The binder covers one face of a helix on the beta subunit of an archaeal aspartokinase, along with nearby strands and a loop. This surface mixes aromatic rings and valines with polar and charged side chains.

Target: MERISKRVSEYLSSNPCAMESLQSGIVNYSSLARYLMKQLKTQNFNAVLAAIKRYPERNPSLESAYRSALVESRIEAFYSMTNLTVRNSVDNFVKVSRIYADIYGSGGKIRVVQGSQGIVMVIDKKNTPEVRKKFSSDEILSFRDNLAELVVISPLIIEKLRGYVAYISTILAINGINVYQVASFYNDVTYIMDEEYMDSAVRVMTKLTSG

Starting minibinder: GIKLFLNFSFEYADGKKIKFTVKSSGFDTEKEARKEIAKRAHKRLDKVFDKLKDLSDLTSPTIEPGRIEKN

Predicted structure:
């Protein structure tokens, strides 16, 4: 009995689709209980059902809070971006730091992202040739063109709002928008994607940020 | 005026950190402020990297997005 309750709670806590179906009311408790009986290989319908009924009260939906924050948010879209990844070395990080200052100082767009295998630069296309020339082919791990950067600038309250980044990311995903990179810094959430997805991403986000 | 901030953070494999902020202020245009902060950043990076002559493995180097304050 206690073990079944724990197993149900653990399943719902690690299976967002099942959990969200329960909270939205799309799937009734009995239907979810029968599904979980199969997944957990148990015949104890009543124990599973009781555990399901307790779960929503422990994890209330924050969707209305996400929507309220999004209505107060704005977006910035940057097209014609590239991703240049170089070997992770002290010499290369010194170069990247200077490159960052130069591009930022000239009004260009650059973001430096730490990776385990290399130093990732997301750079506007206009500045990319000059940056690329500073590295030999042996130092370049990868180069990807035709990217775009979407920045969601939100109210400071989102710092205390768990799941906010996940909520936005999920909406992009269900709209068929593949995200190449995501970064969150203070109240900014930044998404890097293939440029072909940006118009759709902007359309989705504009609806969410419209008041 | 316009104020700009760039924050750099360098962390070594032994857990030691070097952090610094580069600022520019007193400019009427963002373009002028950006040119000044780039110059100051290069000067500061030269000093920091000169001190780091025995550069060990970096584990968590960070360059934060530039920040702007307008009055």
């Amino acid at each position: 009995m206690e073990r079944i309750s724990k197993r149900v709670s653990e399943y719902l806590s690690s299976n967002p689709c099942a959990m969200e179906s329960l909270q939205s009311g799309i799937v009734n408790y009995s239907s979810l209980a029968r599904y979980l009986m199969k997944q957990l290989k148990t015949q104890n319908f009543n124990a599973v059902l009781a555990a399901i009924k307790r779960y929503p009260e422990r994890n209330p939906s924050l969707e209305s809070a996400y929507r309220s924050a999004l209505v107060e948010s704005r977006i910035e879209a940057f097209y014609s971006m590239t991703n240049l990844t170089v070997r992770n070395s002290v010499d290369n990080f010194v170069k990247v730091s200077r490159i960052y200052a130069d591009i930022y100082g000239s009004g260009g767009k650059i973001r430096v992202v730490q990776g385990s295998q290399g130093i990732v630069m997301v750079i506007d296309k206009k500045n990319t040739p000059e940056v690329r020339k500073k590295f030999s082919s042996d130092e370049i791990l990868s180069f990807r063109d035709n990217l775009a950067e979407l920045v969601v600038i939100s109210p400071l309250i989102i710092e205390k709002l768990r799941g906010y980044v996940a909520y936005i990311s999920t909406i992009l995903a269900i709209n068929g928008i593949n995200v190449y990179q995501v970064a969150s810094f203070y109240n900014d959430v930044t998404y890097i994607m293939d440029e072909e997805y940006m118009d759709s991403a902007v359309r989705v986000m504009t609806k969410l940020t419209s008041g | 005026g316009i104020k700009l901030f760039l924050n750099f953070s360098f962390e070594y494999a032994d857990g030691k950190k070097i952090k610094f902020t580069v600022k520019s202020s007193g400019f009427d245009t963002e373009k002028e402020a950006r040119k000044e902060i780039a110059k100051r950043a290069h000067k500061r990076l030269d000093k920091v990297f000169d001190k780091l002559k025995d550069l060990s493995d970096l584990t968590s180097p960070t360059i934060e997005p530039g920040r702007i304050e307008k009055n």

Every structure here is computed and every binding outcome inferred from those predictions, with nothing measured. Each step makes several swaps in the running best, initially the starting design. The binder has 71 residues, and all the target residues named carry higher numbers.

What consequence does Leu4Ile + Leu6Ile + Leu58Val have for predicted binding? Essentially none, so the starting design stays. On the first strand, Ile4 rests more fully against target Tyr104, and Ile6 keeps leucine's contacts with Tyr100 and Tyr104. Loop residue Val58 keeps target Val90, loses Phe93 and gains a backbone hydrogen bond to Asn88. Backbone bonds to Gln114 and Tyr100 disappear elsewhere, so gains and losses may cancel.

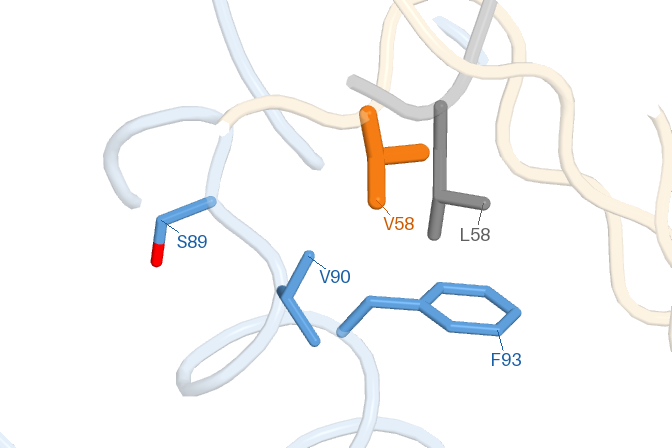
Leu58Val beside target Val90 and Phe93, with the old side chain gray, the new one orange and target residues blue. Only one of the repeated predictions is pictured each time, with dashes for its possible hydrogen bonds; the text counts only contacts that most of the models share.

True or false: would Leu4Trp + His42Ala + Pro61Asn + Arg67Ile cost predicted binding? True, a great deal. The variant cannot be placed reliably, so only the old contacts offer clues. Alanine cannot reproduce the hydrogen bond from helix residue His42 to target Asp102, and polar asparagine may suit target Phe93 less well than proline does.

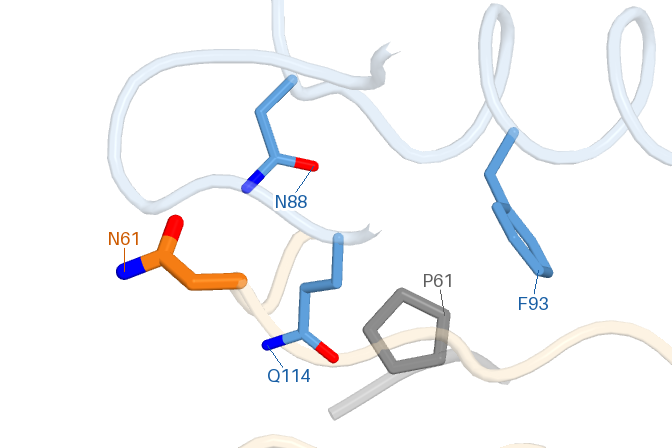
Pro61Asn, overlaid on the earlier pose, near target Phe93 and Gln114.

Plainly, does Phe8Tyr + Thr59Val + Ser60Ala + Pro61Phe help or harm predicted binding? It helps greatly, and this becomes the running best. On the third strand, Pro61 lay against target Phe93 and Gln114. Phe61 reaches a hydrophobic patch of Phe93, Val96, Val112 and Ile119, and forms a backbone hydrogen bond to Gln114, plausibly through the amide hydrogen that proline lacks. On the first strand, Tyr8's added hydroxyl bonds to the backbone of target Ser97, which Phe8 only grazed. These gains probably outweigh contacts lost elsewhere with Phe93 and Val90, though no swap is tested alone.

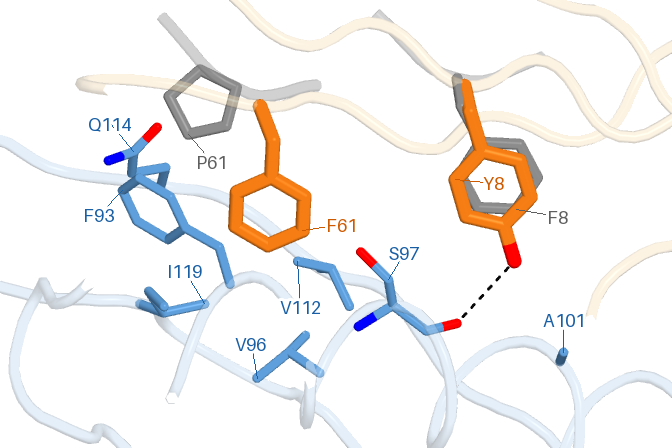
Pro61Phe and Phe8Tyr with target Phe93, Val96, Ser97, Val112 and Gln114.

What does Phe61Met + Ile63Val + Arg67Pro do to modelled binding? It becomes stronger, and this design takes over as the running best. Flexible Met61 keeps target Phe93, Val96 and the Gln114 bond, trading Val112 and Ile119 for Ser97. Val63 keeps Tyr100 and trades Ser97 for Val112, so the two may share the patch more comfortably. Loop residue Pro67 gives up target Tyr186. Elsewhere, binder Phe10 and Ala60 gain packing, while Val59 loses its bond to Gln114.

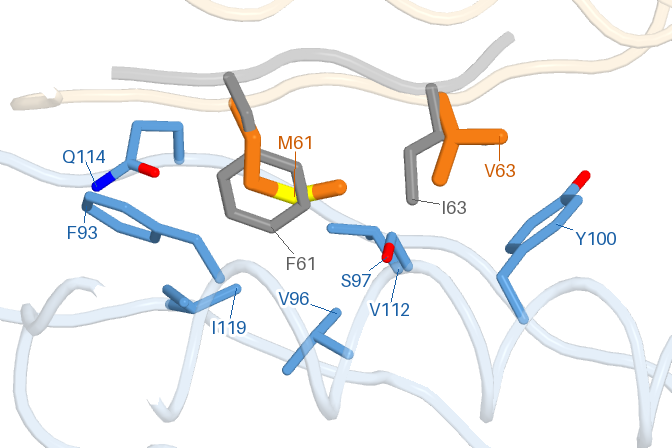
Phe61Met and Ile63Val with target Phe93, Ser97, Tyr100 and Val112.

True or false: would Arg34Gln + Ala38Leu + Leu45Asn + Val59Leu reduce predicted binding? True, sharply, and no dependable pose emerges. On the helix, Arg34 bonded to the backbone of target Tyr104, and Leu45 lay against Ser97 and Arg98. Glutamine may fall short, asparagine offers less nonpolar surface, and Leu38 may crowd target Ala101 and Gly105.

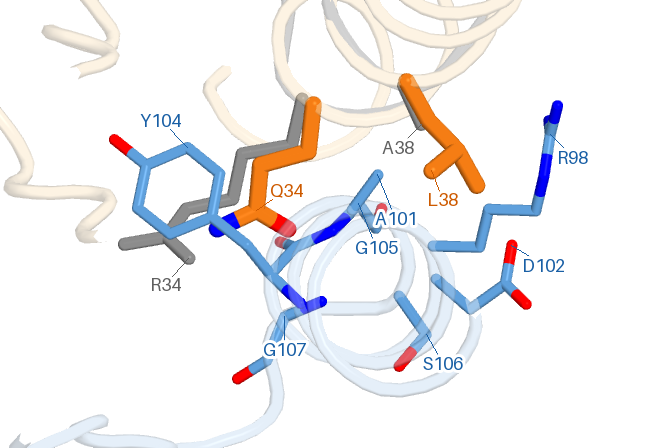
Arg34Gln and Ala38Leu, overlaid on the earlier pose, near target Ala101, Tyr104 and Gly105.

Does Ile37Leu + His42Asn + Met61Phe + Val63Ile help or harm computed binding? It harms it. Leu37 still meets target Tyr104, but Asn42 keeps only the Asp102 bond and loses histidine's hold on Arg98. Positions 61 and 63 return to their earlier side chains, and Phe61 regains Val112 and Ile119 while the backbone bond to Gln114 passes to Val59. The loss at Arg98, the reversions or both could be responsible.

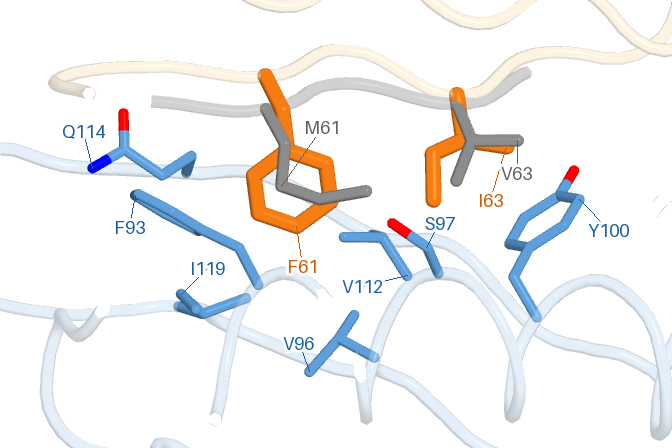
Met61Phe and Val63Ile with target Phe93, Tyr100, Val112 and Ile119.

How does Tyr8Lys + Arg34Gln + Leu45Gly + Met61Leu affect predicted binding? It becomes much weaker, with the new contacts uncertain. The swaps replace the side chains that bonded to the target backbone at Ser97 and Tyr104. Glycine also removes Leu45's packing and may loosen the helix, so the milder Met61Leu cannot be judged separately.

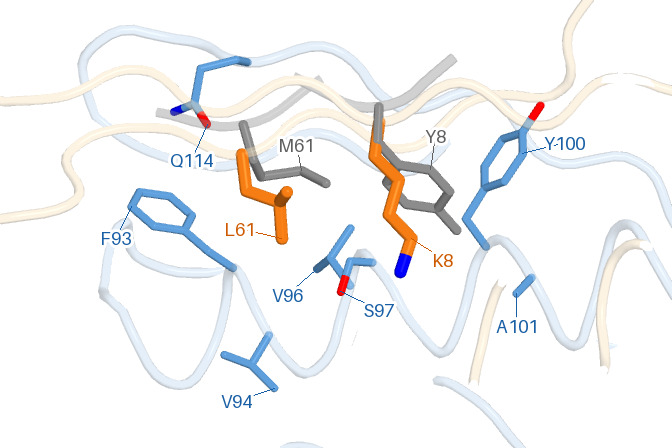
Met61Leu and Tyr8Lys, overlaid on the earlier pose, near target Phe93, Val96 and Ser97.

True or false: would His42Trp + Leu45Val + Leu58Met + Glu64Leu cost modelled binding? True, much is lost. Trp42 lies against target Arg98 and bonds to Asp102, but lacks histidine's bond to Arg98. Shorter Val45 keeps Ser97 and loses Arg98. Met58 retains target Phe93, and Leu64 settles against Phe185. A looser hold on Arg98 may matter, but with packing also gained elsewhere, the contacts do not fully explain so large a drop.

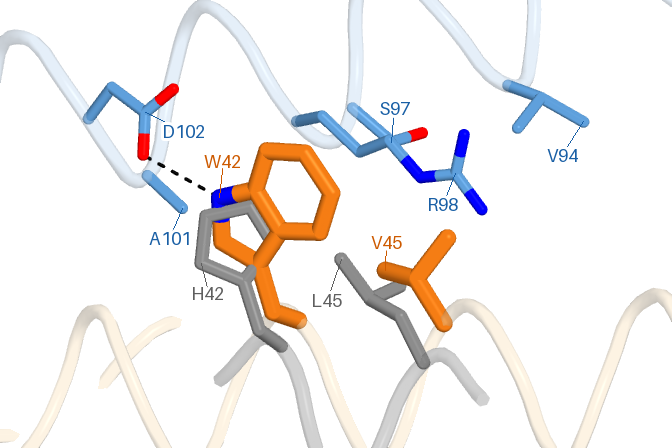
His42Trp and Leu45Val with target Ser97, Arg98 and Asp102.

Is Leu4Phe + Leu6Thr + Asp46Gly + Phe49Tyr expected to help or harm binding? It harms it badly, leaving no credible placement. Gly46 cannot form aspartate's salt bridge to target Arg98, and Thr6 offers less nonpolar surface to Tyr100 and Tyr104. Tyr49 adds a possibly unwelcome hydroxyl where phenylalanine met Val94 and Arg98.

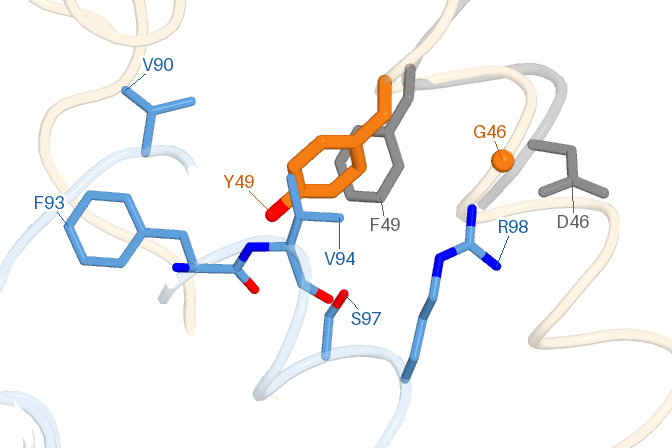
Phe49Tyr and Asp46Gly, overlaid on the earlier pose, near target Val94 and Arg98.

What consequence does Tyr8Lys + Arg34Glu + Phe49Trp have for computed binding? It becomes far weaker, and the pose is unresolved. Tyr8's ring and hydroxyl are gone, and glutamate cannot donate a hydrogen bond to the backbone of target Tyr104 as arginine did. Tryptophan may also be too bulky beside Val94.

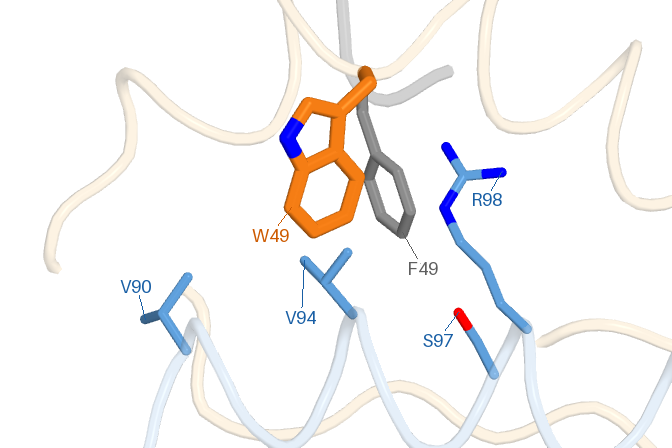
Phe49Trp, overlaid on the earlier pose, near target Val94 and Arg98.

True or false: would Ala41Gly + Leu55Lys + Glu64Ala lower predicted binding? True, steeply, with no trustworthy pose to inspect. Loop residue Leu55 covered target Val90, a nonpolar partner that probably suits lysine poorly. Ala41 and Glu64 hardly reached the target, so contacts say little about them, although glycine could destabilize the binder's helix.

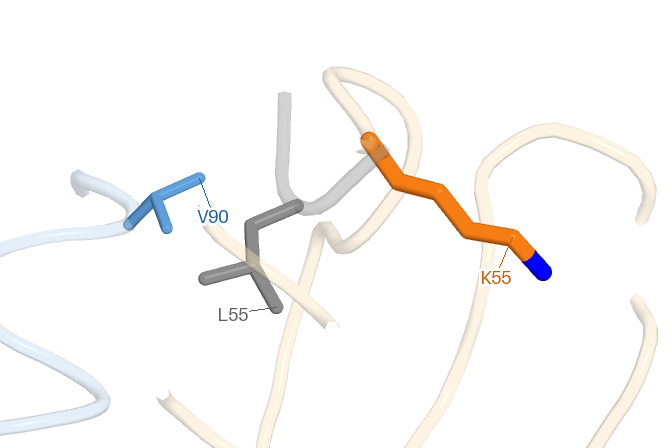
Leu55Lys, overlaid on the earlier pose, near target Val90.

Plainly, does Ala38Leu + Asp46His + Val59Ile help or harm modelled binding? It harms it greatly, and the binder's position is uncertain. Histidine lacks the negative charge that paired Asp46 with target Arg98. Ala38 only brushed target Ala101 and Gly105, but light contact need not mean there is room for leucine.

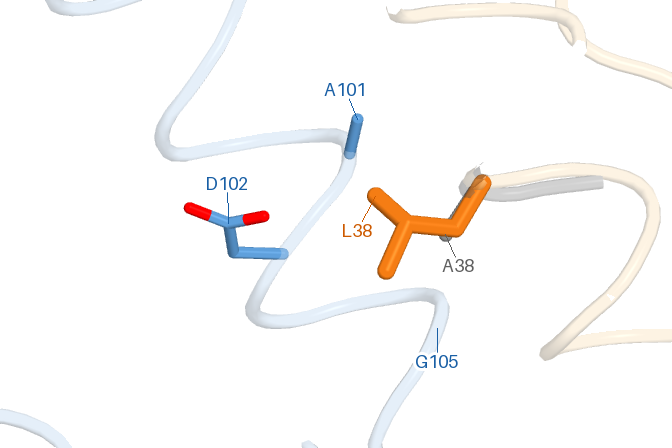
Ala38Leu, overlaid on the earlier pose, near target Ala101, Asp102 and Gly105.

What happens to predicted binding with Lys35Glu + Ala60Gly + Met61Asp? It becomes much weaker. Asp61 keeps target Phe93 and the Gln114 backbone bond but loses Val96 and Ser97, and a charge in this hydrophobic patch is probably costly. Gly60 gives up alanine's packing against Gln114, while Glu35, like lysine, only skims target Gly105.

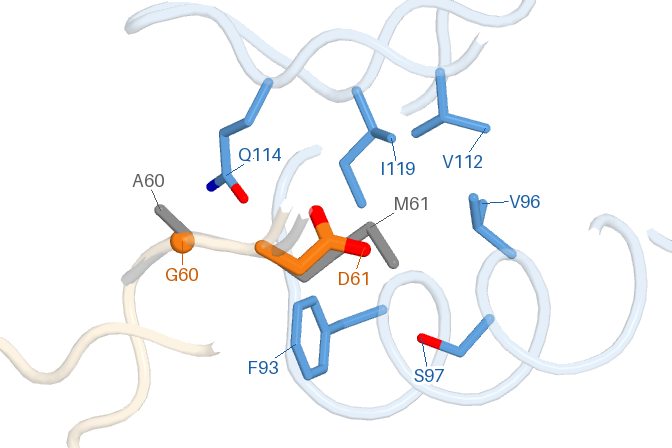
Met61Asp and Ala60Gly with target Phe93, Val96, Ser97 and Gln114.

True or false: would Lys35Arg + Leu55Lys + Val59Leu + Ala60Ile cost computed binding? True, heavily. Lys55 loses target Val90, Ile60 makes less contact with Gln114 than alanine did, and binder Phe10 leaves Ser97. Arg35 stays peripheral. Leu59 gains a backbone bond to Gln114, apparently too little to offset the lost packing.

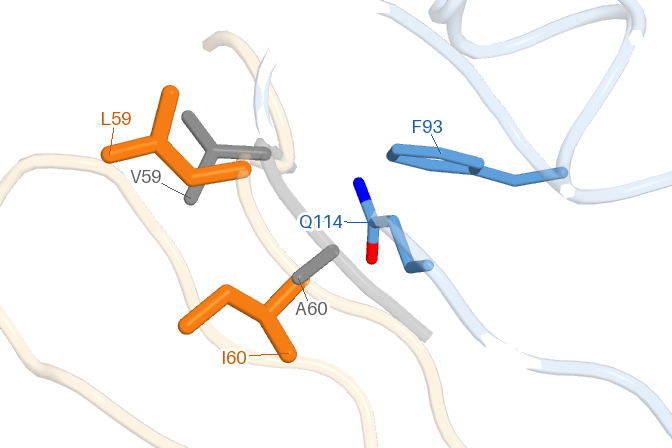
Val59Leu and Ala60Ile with target Phe93 and Gln114.

Does Leu4Met + Tyr8Thr + Lys35Ser + Pro65Leu help or harm predicted binding? It harms it severely, and no reliable complex results. Threonine is probably too short to replace Tyr8's bond to target Ser97, and Leu65 may disturb the strand where proline rested on Tyr104. Leu4 and Lys35 had little contact to lose.

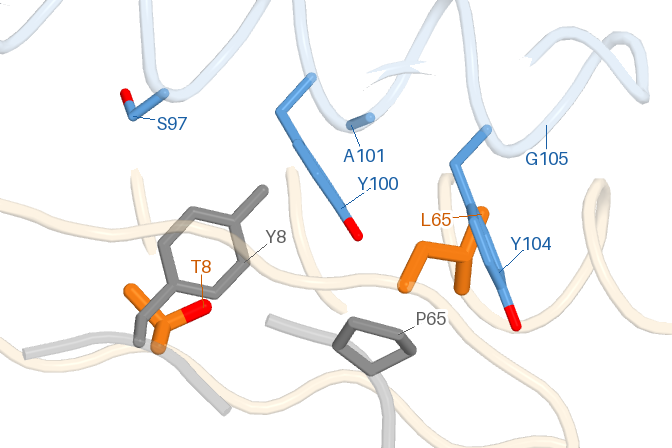
Pro65Leu and Tyr8Thr, overlaid on the earlier pose, near target Ser97 and Tyr104.

The best design overall comes from the fourth step and carries Phe8Tyr + Thr59Val + Ser60Ala + Pro61Met + Ile63Val + Arg67Pro. It is predicted to bind far better than the start, with a confidently modelled interface.

Final design: GIKLFLNYSFEYADGKKIKFTVKSSGFDTEKEARKEIAKRAHKRLDKVFDKLKDLSDLVAMTVEPGPIEKN

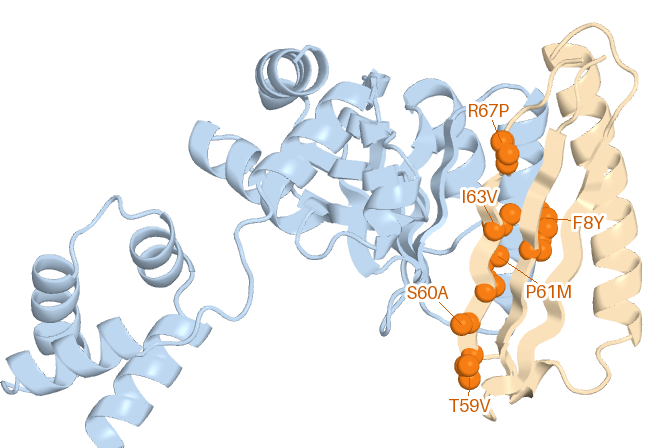
The final complex, with the target pale blue, the binder pale orange and side chains that differ from the start as orange spheres.

So what does this target want? Because swaps come in groups, each preference is an inference. On the binder's third strand, the predictions favor nonpolar side chains against target Phe93, Val96, Tyr100 and Val112, best supplied here by Met61 with Val63, alongside a small Ala60 and a backbone bond to Gln114. They favor Tyr8 and Arg34 as long hydrogen bond donors to the target backbone at Ser97 and Tyr104. At the charged spot, they favor His42 bridging target Arg98 and Asp102, with acidic Asp46 pairing with Arg98.

Nonpolar packing completes the interface: binder Leu6, Ile37 and Pro65 around target Tyr104, Leu45 and Phe49 along the target helix, and Leu55 and Leu58 over Val90 and Phe93. The predictions disfavor designs with charge at binder positions 55 or 61, extra bulk at 38 or 60, glycine in the helix, or side chains that loosen the hold on target Arg98.